Mutations in a minibinder against a Bacteroidota GDP-mannose pyrophosphatase

The binder covered a surface of the target built largely from β-strands and neighbouring loops, where aromatic and aliphatic side chains lay beside basic residues and exposed backbone. The target was a GDP-mannose pyrophosphatase from Bacteroidota, or possibly one domain of it, and the binder was a helical protein of 65 residues. All structures and binding outcomes described here came from computation, and none was measured.

Target sequence: MEDRGPWKTIRMERVYASPWIEVDHHDVIDPSGAPGTYGVVHFRNLAIGILPLDQEMNTWIIGQYRYPVRKYSWEIPEGGGDRNVAPLESAARELREEAGIVAKEWTELLRMDLSNSASDEEAIIYLARDLEFHAPEPDSNEELMVRKLSFDALYAMVDSGEITDSLTVAAVLKARLWILEGRIVPQK

Starting binder sequence: GQSIEEEVESVLYDLQRKMAAKGEELDEEEAERIYDRVKARVEEAEANGEEMTFLERAAYAESLR

The predicted pose of the binder on its target:
């Protein structure tokens, strides 16, 4: 029996497992002292997002069809980060692999718990500046689309609701605030 | 919004990236031809009250190879 703040776990049964997630059924005592059940999705990796921003305030987004939500999705470069690897190292690798970009300046933009009533997924989003561009790697990401656009155009896509990916929405809104506050400026 | 020119440039960016990943190259003359034709197709769609998605523009650009 395990305590989680005011909750008690009576027993746990793993009902599904894959390389990316595990789903557990819990019998619990809730904070009121009543018996109940709780389904928990455990994510094996961190969700890492990168907002790259060049000196002219251009950025890059990745297009792909997302099976669970059944739609084509435009997103900042994103990927799973191994919990045994520094999140920044994972971010740098993901940006290079998806967009062919190496960044020399990194700032943590924000962290989030995602769908925390059902899962333990955590997201970390970085702002990446001072960009270098490299040839794409052979065999990488042939099914992905990569789109270069101004930050203002990306903001418009988020503001209109065309983009609904949570990491992208959060990154763009946070960066917009930092721009308005003078914390992000065009580089000359 | 992006201008039509910026959106067509973005389509070429994606095409050239995918070609480079396969060790292929779009020479300058072919790139200009594809740019012009995609731009004309987008302008025609706008004139008819239609909007092409990025995926539709990208598929059209690919077909011109």
């Amino acid at each position: 029996m395990e305590d989680r703040g005011p909750w008690k776990t009576i027993r746990m049964e793993r009902v599904y497992a894959s390389p990316w997630i595990e789903v557990d059924h819990h019998d619990v005592i809730d904070p009121s002292g009543a018996p109940g059940t709780y389904g928990v999705v455990h994510f094996r990796n961190l969700a890492i997002g990168i907002l790259p921003l060049d000196q002219e305030m251009n950025t890059w987004i990745i297009g792909q069809y997302r099976y669970p939500v059944r739609k084509y999705s435009w997103e900042i470069p994103e990927g799973g980060g191994d919990r045994n690897v520094a999140p920044l190292e994972s971010a740098a690798r993901e940006l290079r692999e998806e967009a062919g970009i190496v960044a020399k300046e990194w700032t943590e933009l924000l962290r989030m718990d995602l769908s925390n009533s059902a899962s333990d997924e955590e997201a970390i989003i970085y702002l990446a500046r001072d960009l270098e561009f490299h040839a794409p790697e052979p065999d990488s990401n042939e099914e992905l689309m990569v789109r270069k656009l101004s930050f203002d155009a990306l903001y418009a896509m988020v503001d209109s609701g065309e983009i609904t990916d949570s990491l992208t929405v959060a990154a763009v809104l946070k960066a917009r605030l930092w721009i308005l506050e003078g914390r992000i400026v065009p580089q000359k | 919004g992006q201008s039509i020119e910026e959106e067509v440039e973005s389509v070429l960016y994606d095409l050239q990236r995918k070609m480079a990943a396969k060790g292929e190259e779009l020479d300058e003359e072919e790139a200009e031809r594809i740019y012009d034709r995609v731009k004309a197709r987008v302008e025609e769609a706008e004139a008819n009250g239609e909007e092409m998605t990025f995926l539709e523009r990208a598929a059209y650009a690919e077909s011109l190879r």

In the starting model, binder helix 1 ran along target residues L144 to K148 and also reached W60 and P136. Binder helix 3 met target Y72, W74, M145 and R147. Each round introduced one binder mutation into the working design, meaning the best design up to that point, and was judged against it.

Round 1. Predicted binding after D36N was on par with that of the working design. Position 36 lay in helix 2, and neither the aspartate nor its neutral amide counterpart made a lasting contact with the target. Removing a charge away from the interface apparently mattered little, and D36 was retained.

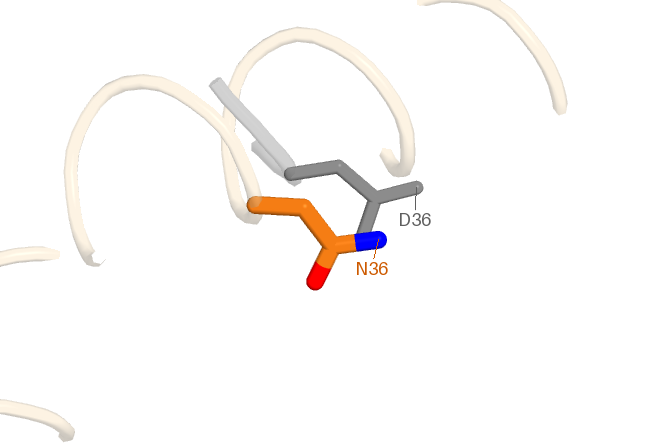
D36N, with no target residue near enough to draw; in the close-ups, the old side chain is gray, the new one orange and target residues blue. Dashes in these pictures mark polar contacts in a single prediction; the text follows the consensus of the predictions, so the two can differ.

Round 2. The D14L variant showed poorer predicted binding. In helix 1, D14 had rested against target M145 and hydrogen-bonded to the backbone of V146. Leucine might seem a natural partner for methionine, but the variant could not be placed on the target reliably, so its contacts were unknown. A purely nonpolar side chain may have been ill suited to the exposed backbone here. The mutation was dropped.

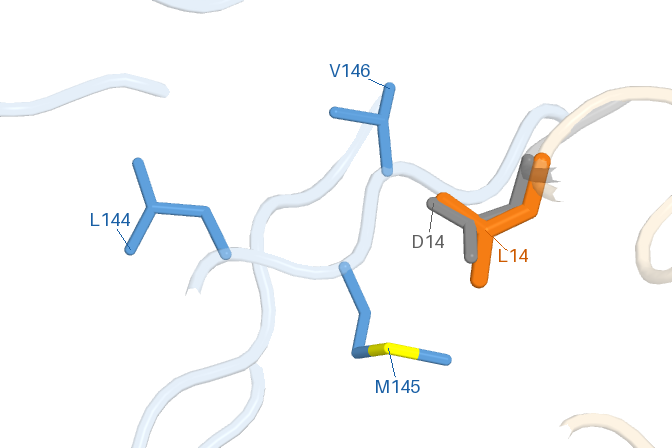
D14L, laid onto the earlier design's pose, beside target L144, M145 and V146.

Round 3. Computed binding strength for the L55M variant seemed level with that of the working design. L55, in helix 3, touched target Y72 and M145, and methionine touched the same residues. One flexible hydrophobic side chain appeared to serve about as well as the other, and leucine stayed.

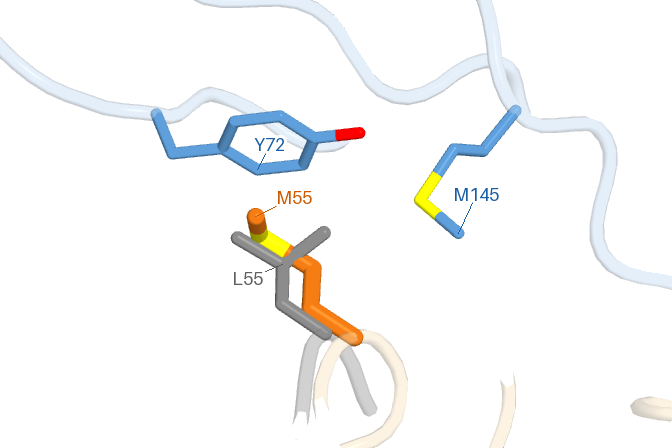
L55M with target Y72 and M145.

Round 4. After D14F, the binder was predicted to bind more loosely. As with leucine, no dependable pose emerged to compare with the aspartate's contacts at target M145 and V146. Both an aliphatic and an aromatic replacement had now fared worse, suggesting that this position favored a polar or acidic group over added hydrophobic surface. D14 was kept.

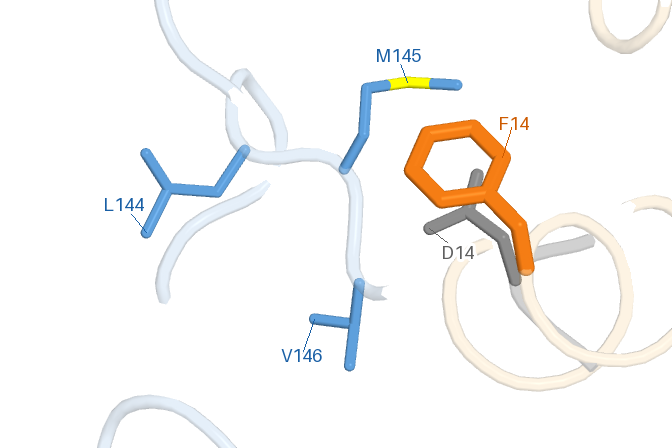
D14F, superimposed on the earlier design's pose, with target L144, M145 and V146.

Round 5. Modelled binding after R17F was better than that of the working design. R17, in helix 1, had lain against target P136 and V146 and donated a hydrogen bond to the backbone of L144. Phenylalanine gave up that bond, kept both nonpolar contacts and also reached A99. A flat, rigid ring probably filled this hydrophobic patch well enough to outweigh the lost bond. R17F was carried forward.

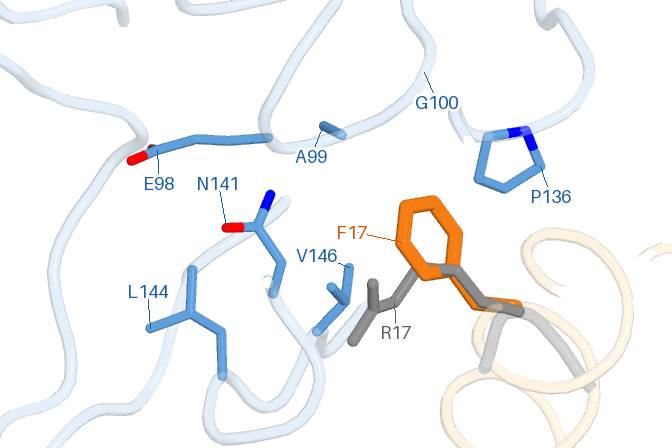
R17F among target E98, A99, G100, P136, N141, L144 and V146.

Round 6. The K18M variant showed far poorer predicted binding. K18, also in helix 1, had hydrogen-bonded to the backbone of target L144. Methionine has a similar reach but no amino group to donate that bond, and the model found no trustworthy placement for the variant. With R17 gone, the lysine may have been an especially important tie to this stretch of backbone. It was retained.

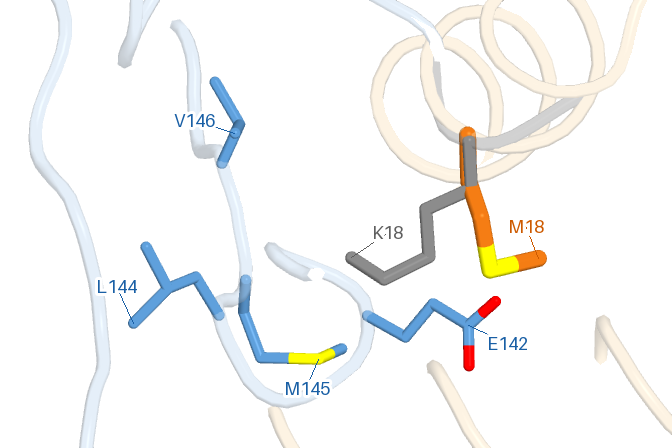
K18M, laid onto the earlier design's pose, near target E142, L144, M145 and V146.

Round 7. Computed binding strength for the L55P variant seemed higher than for the working design. Leucine had touched target Y72 and M145, whereas proline touched only Y72, and binder A58 now met M145. Proline is often tolerated near the beginning of a helix, and its compact ring may have let helix 3 settle closer to the target than leucine or methionine allowed. L55P joined the working design.

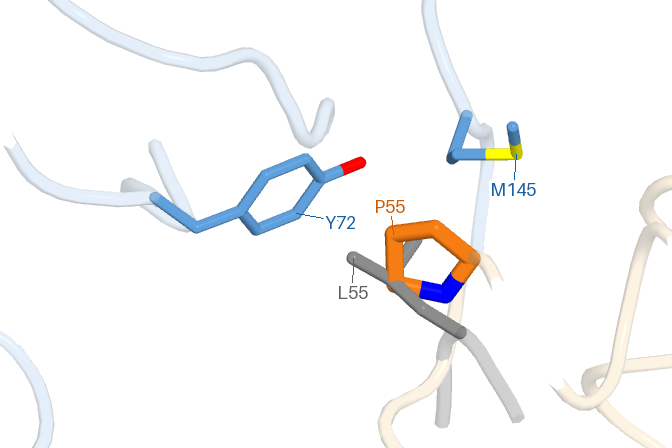
L55P with target Y72 and M145.

Round 8. After E9D, the binder was expected to bind much as before. Although position 9 belonged to helix 1, neither residue engaged the target consistently. Shortening the side chain while keeping its charge had little apparent consequence, and E9 remained.

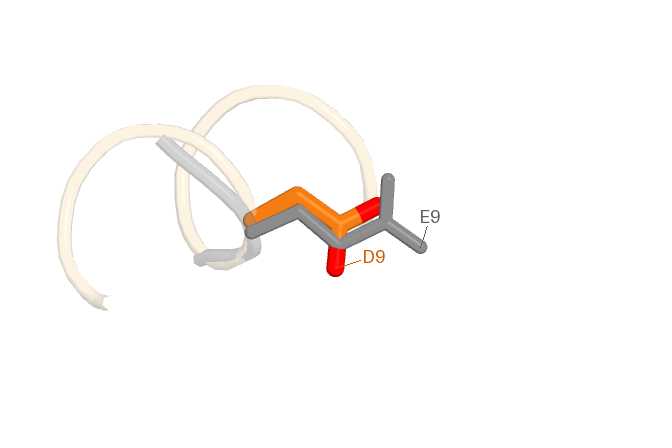
E9D, with no target residue close enough to be shown.

Round 9. Predicted binding after D14E was better than that of the working design. Glutamate kept the contact with target M145 and lay against V146, but lacked the aspartate's hydrogen bond to the V146 backbone. Binder Y13 also lost its contact with V146. That particular bond was therefore unlikely to be the whole reason leucine and phenylalanine had fared poorly. A reading consistent with all the variants was that the site favored an acidic tip, with glutamate's extra methylene adding useful packing. D14E was adopted.

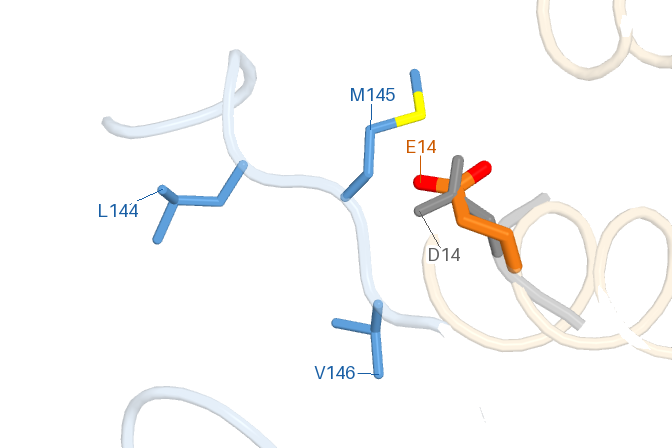
D14E beside target L144, M145 and V146.

Round 10. The F17H variant showed poorer modelled binding. Histidine preserved the phenylalanine's contacts with target A99, P136 and V146 and added a hydrogen bond to the backbone of E98. However, binder K18 lost its bond to the L144 backbone. That loss, or the cost of burying a smaller and more polar ring, may have outweighed the new bond. F17 was kept.

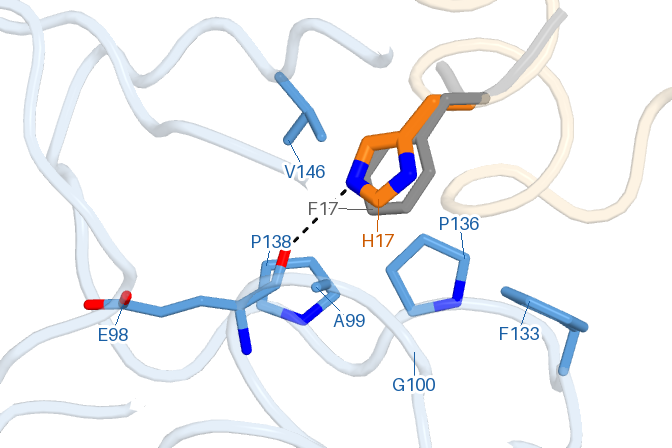
F17H among target E98, A99, G100, F133, P136, P138 and V146.

Round 11. Computed binding strength for the F17I variant seemed lower than for the working design. Isoleucine still met target P136 and V146 but fell short of A99, and binder A21 lost a contact it had by then formed with P136. Taken with arginine and histidine, this suggested that the site called for both the nonpolar character and the reach of a phenyl ring. F17 again stayed.

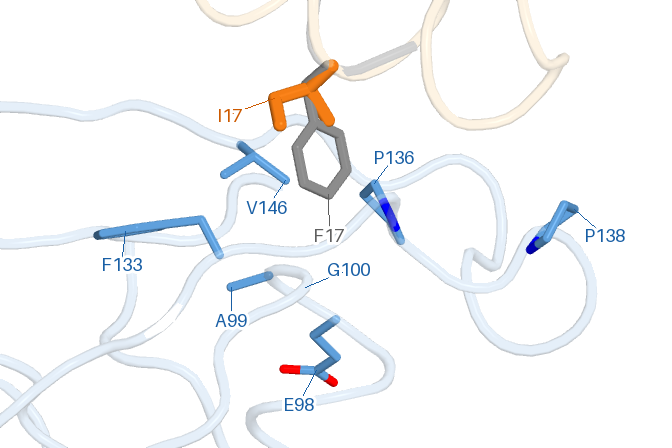
F17I with target E98, A99, G100, F133, P136, P138 and V146.

Round 12. After A21Y, the binder was predicted to bind more loosely. A21, in helix 1, had touched only target P136. Tyrosine extended along the loop from P136 through E137 and P138 to D139, and binder K18 gained a hydrogen bond to the backbone of E142. These added contacts did not explain the decline, although a bulky ring may have been awkward to accommodate against this acidic loop. Alanine was retained.

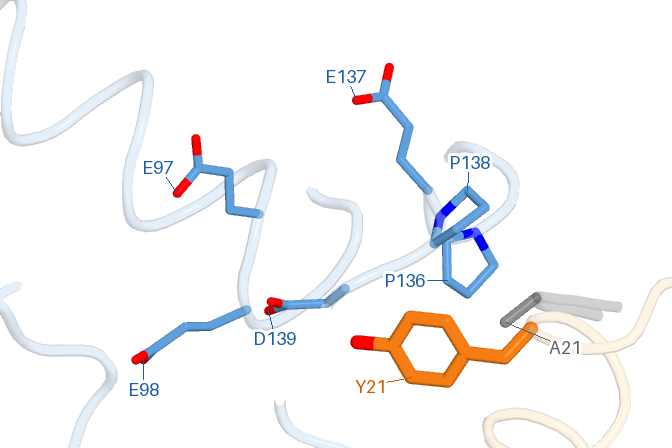
A21Y near target E97, E98, P136, E137, P138 and D139.

Round 13. Modelled binding after A20E was far worse than that of the working design. The methyl group of A20, in helix 1, had rested on target P136, and the glutamate variant yielded no reliable pose. A longer, charged side chain probably fitted badly beside the nonpolar proline ring, though size and charge could not be separated as causes. The mutation was discarded.

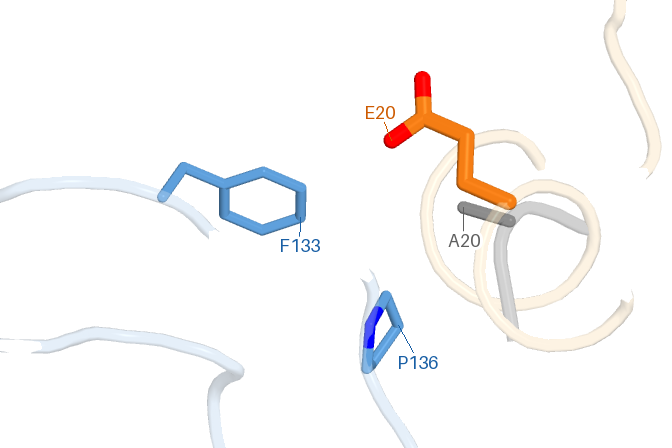
A20E, superimposed on the earlier design's pose, with target F133 and P136.

Round 14. The R57K variant showed better predicted binding. In the starting model, R57 of helix 3 had sat near the like charge of target R147, but by this round neither arginine nor lysine at this position had a persistent target contact. The difference appeared elsewhere, as a new salt bridge between binder E7 and target R147. The effect was probably indirect, with the smaller charged group perhaps leaving E7 freer to pair with the target. R57K was carried forward.

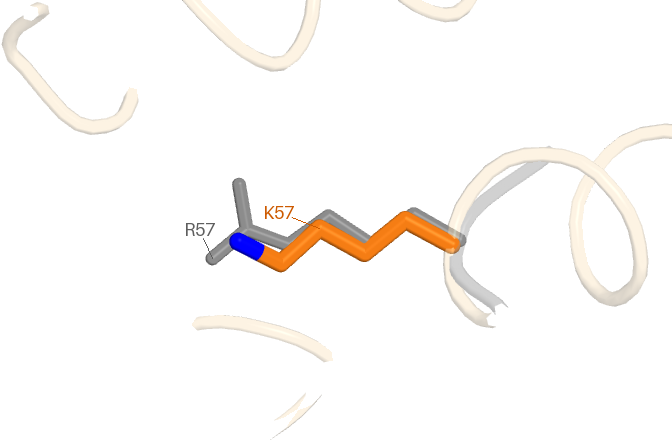
R57K, with no target residue within drawing range.

Round 15. Computed binding strength for the Y13G variant seemed far lower than for the working design. Y13, in helix 1, had hydrogen-bonded to target W60 and lain against both W60 and K148. Glycine made no lasting contact, and binder P55 also lost a contact with M145 that it had regained by this stage. Removing the ring and its hydroxyl probably cost an anchor, and glycine may also have loosened the helix. Y13 was kept.

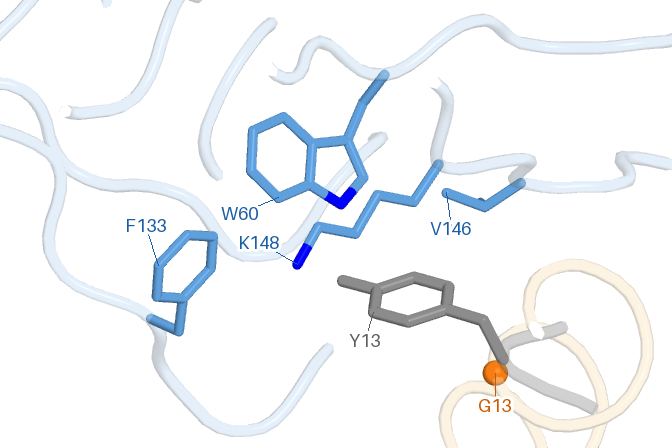
Y13G with target W60, F133, V146 and K148.

The best design overall combined D14E, R17F, L55P and R57K. It was predicted to bind far better than the starting design, and its interface was modelled with confidence.

Final binder sequence: GQSIEEEVESVLYELQFKMAAKGEELDEEEAERIYDRVKARVEEAEANGEEMTFPEKAAYAESLR

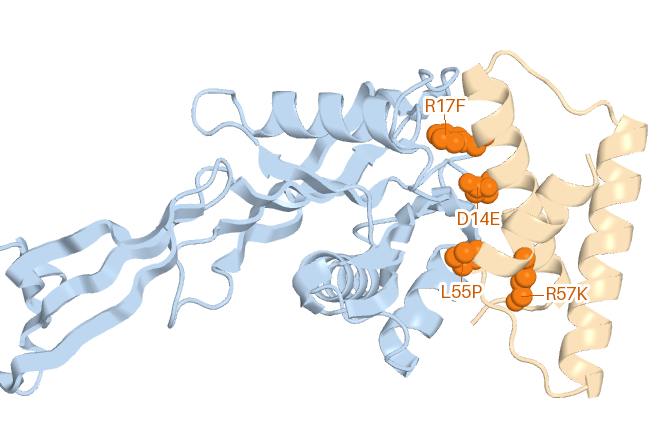
The final complex, with the target in pale blue, the binder in pale orange and the side chains that differ from the start as orange spheres.

Taken together, the predictions favored a binder whose helix 1 combined nonpolar packing with well-placed polar groups. They favored tyrosine at 13 against target W60 and K148, glutamate at 14 over M145 and V146, and phenylalanine at 17 against A99, F133, P136 and V146. Lysine was preferred at 18, where it bonded to the L144 backbone, and alanine at 20 and 21, near P136. In helix 3, they favored proline at 55 against target Y72 and M145, and lysine at 57, which was accompanied by the salt bridge from binder E7 to target R147. Binder Q2, S10, F54 and A58 also contacted the target in the final model, but were never varied.

The changes to avoid, according to these predictions, were hydrophobic replacements at binder positions 14 and 18, a more polar or shorter side chain at 17, large or charged groups at 20 and 21, and loss of the tyrosine at 13. Extra contacts or hydrogen bonds did not by themselves improve predicted binding, and conservative changes at positions 9 and 36 made little difference.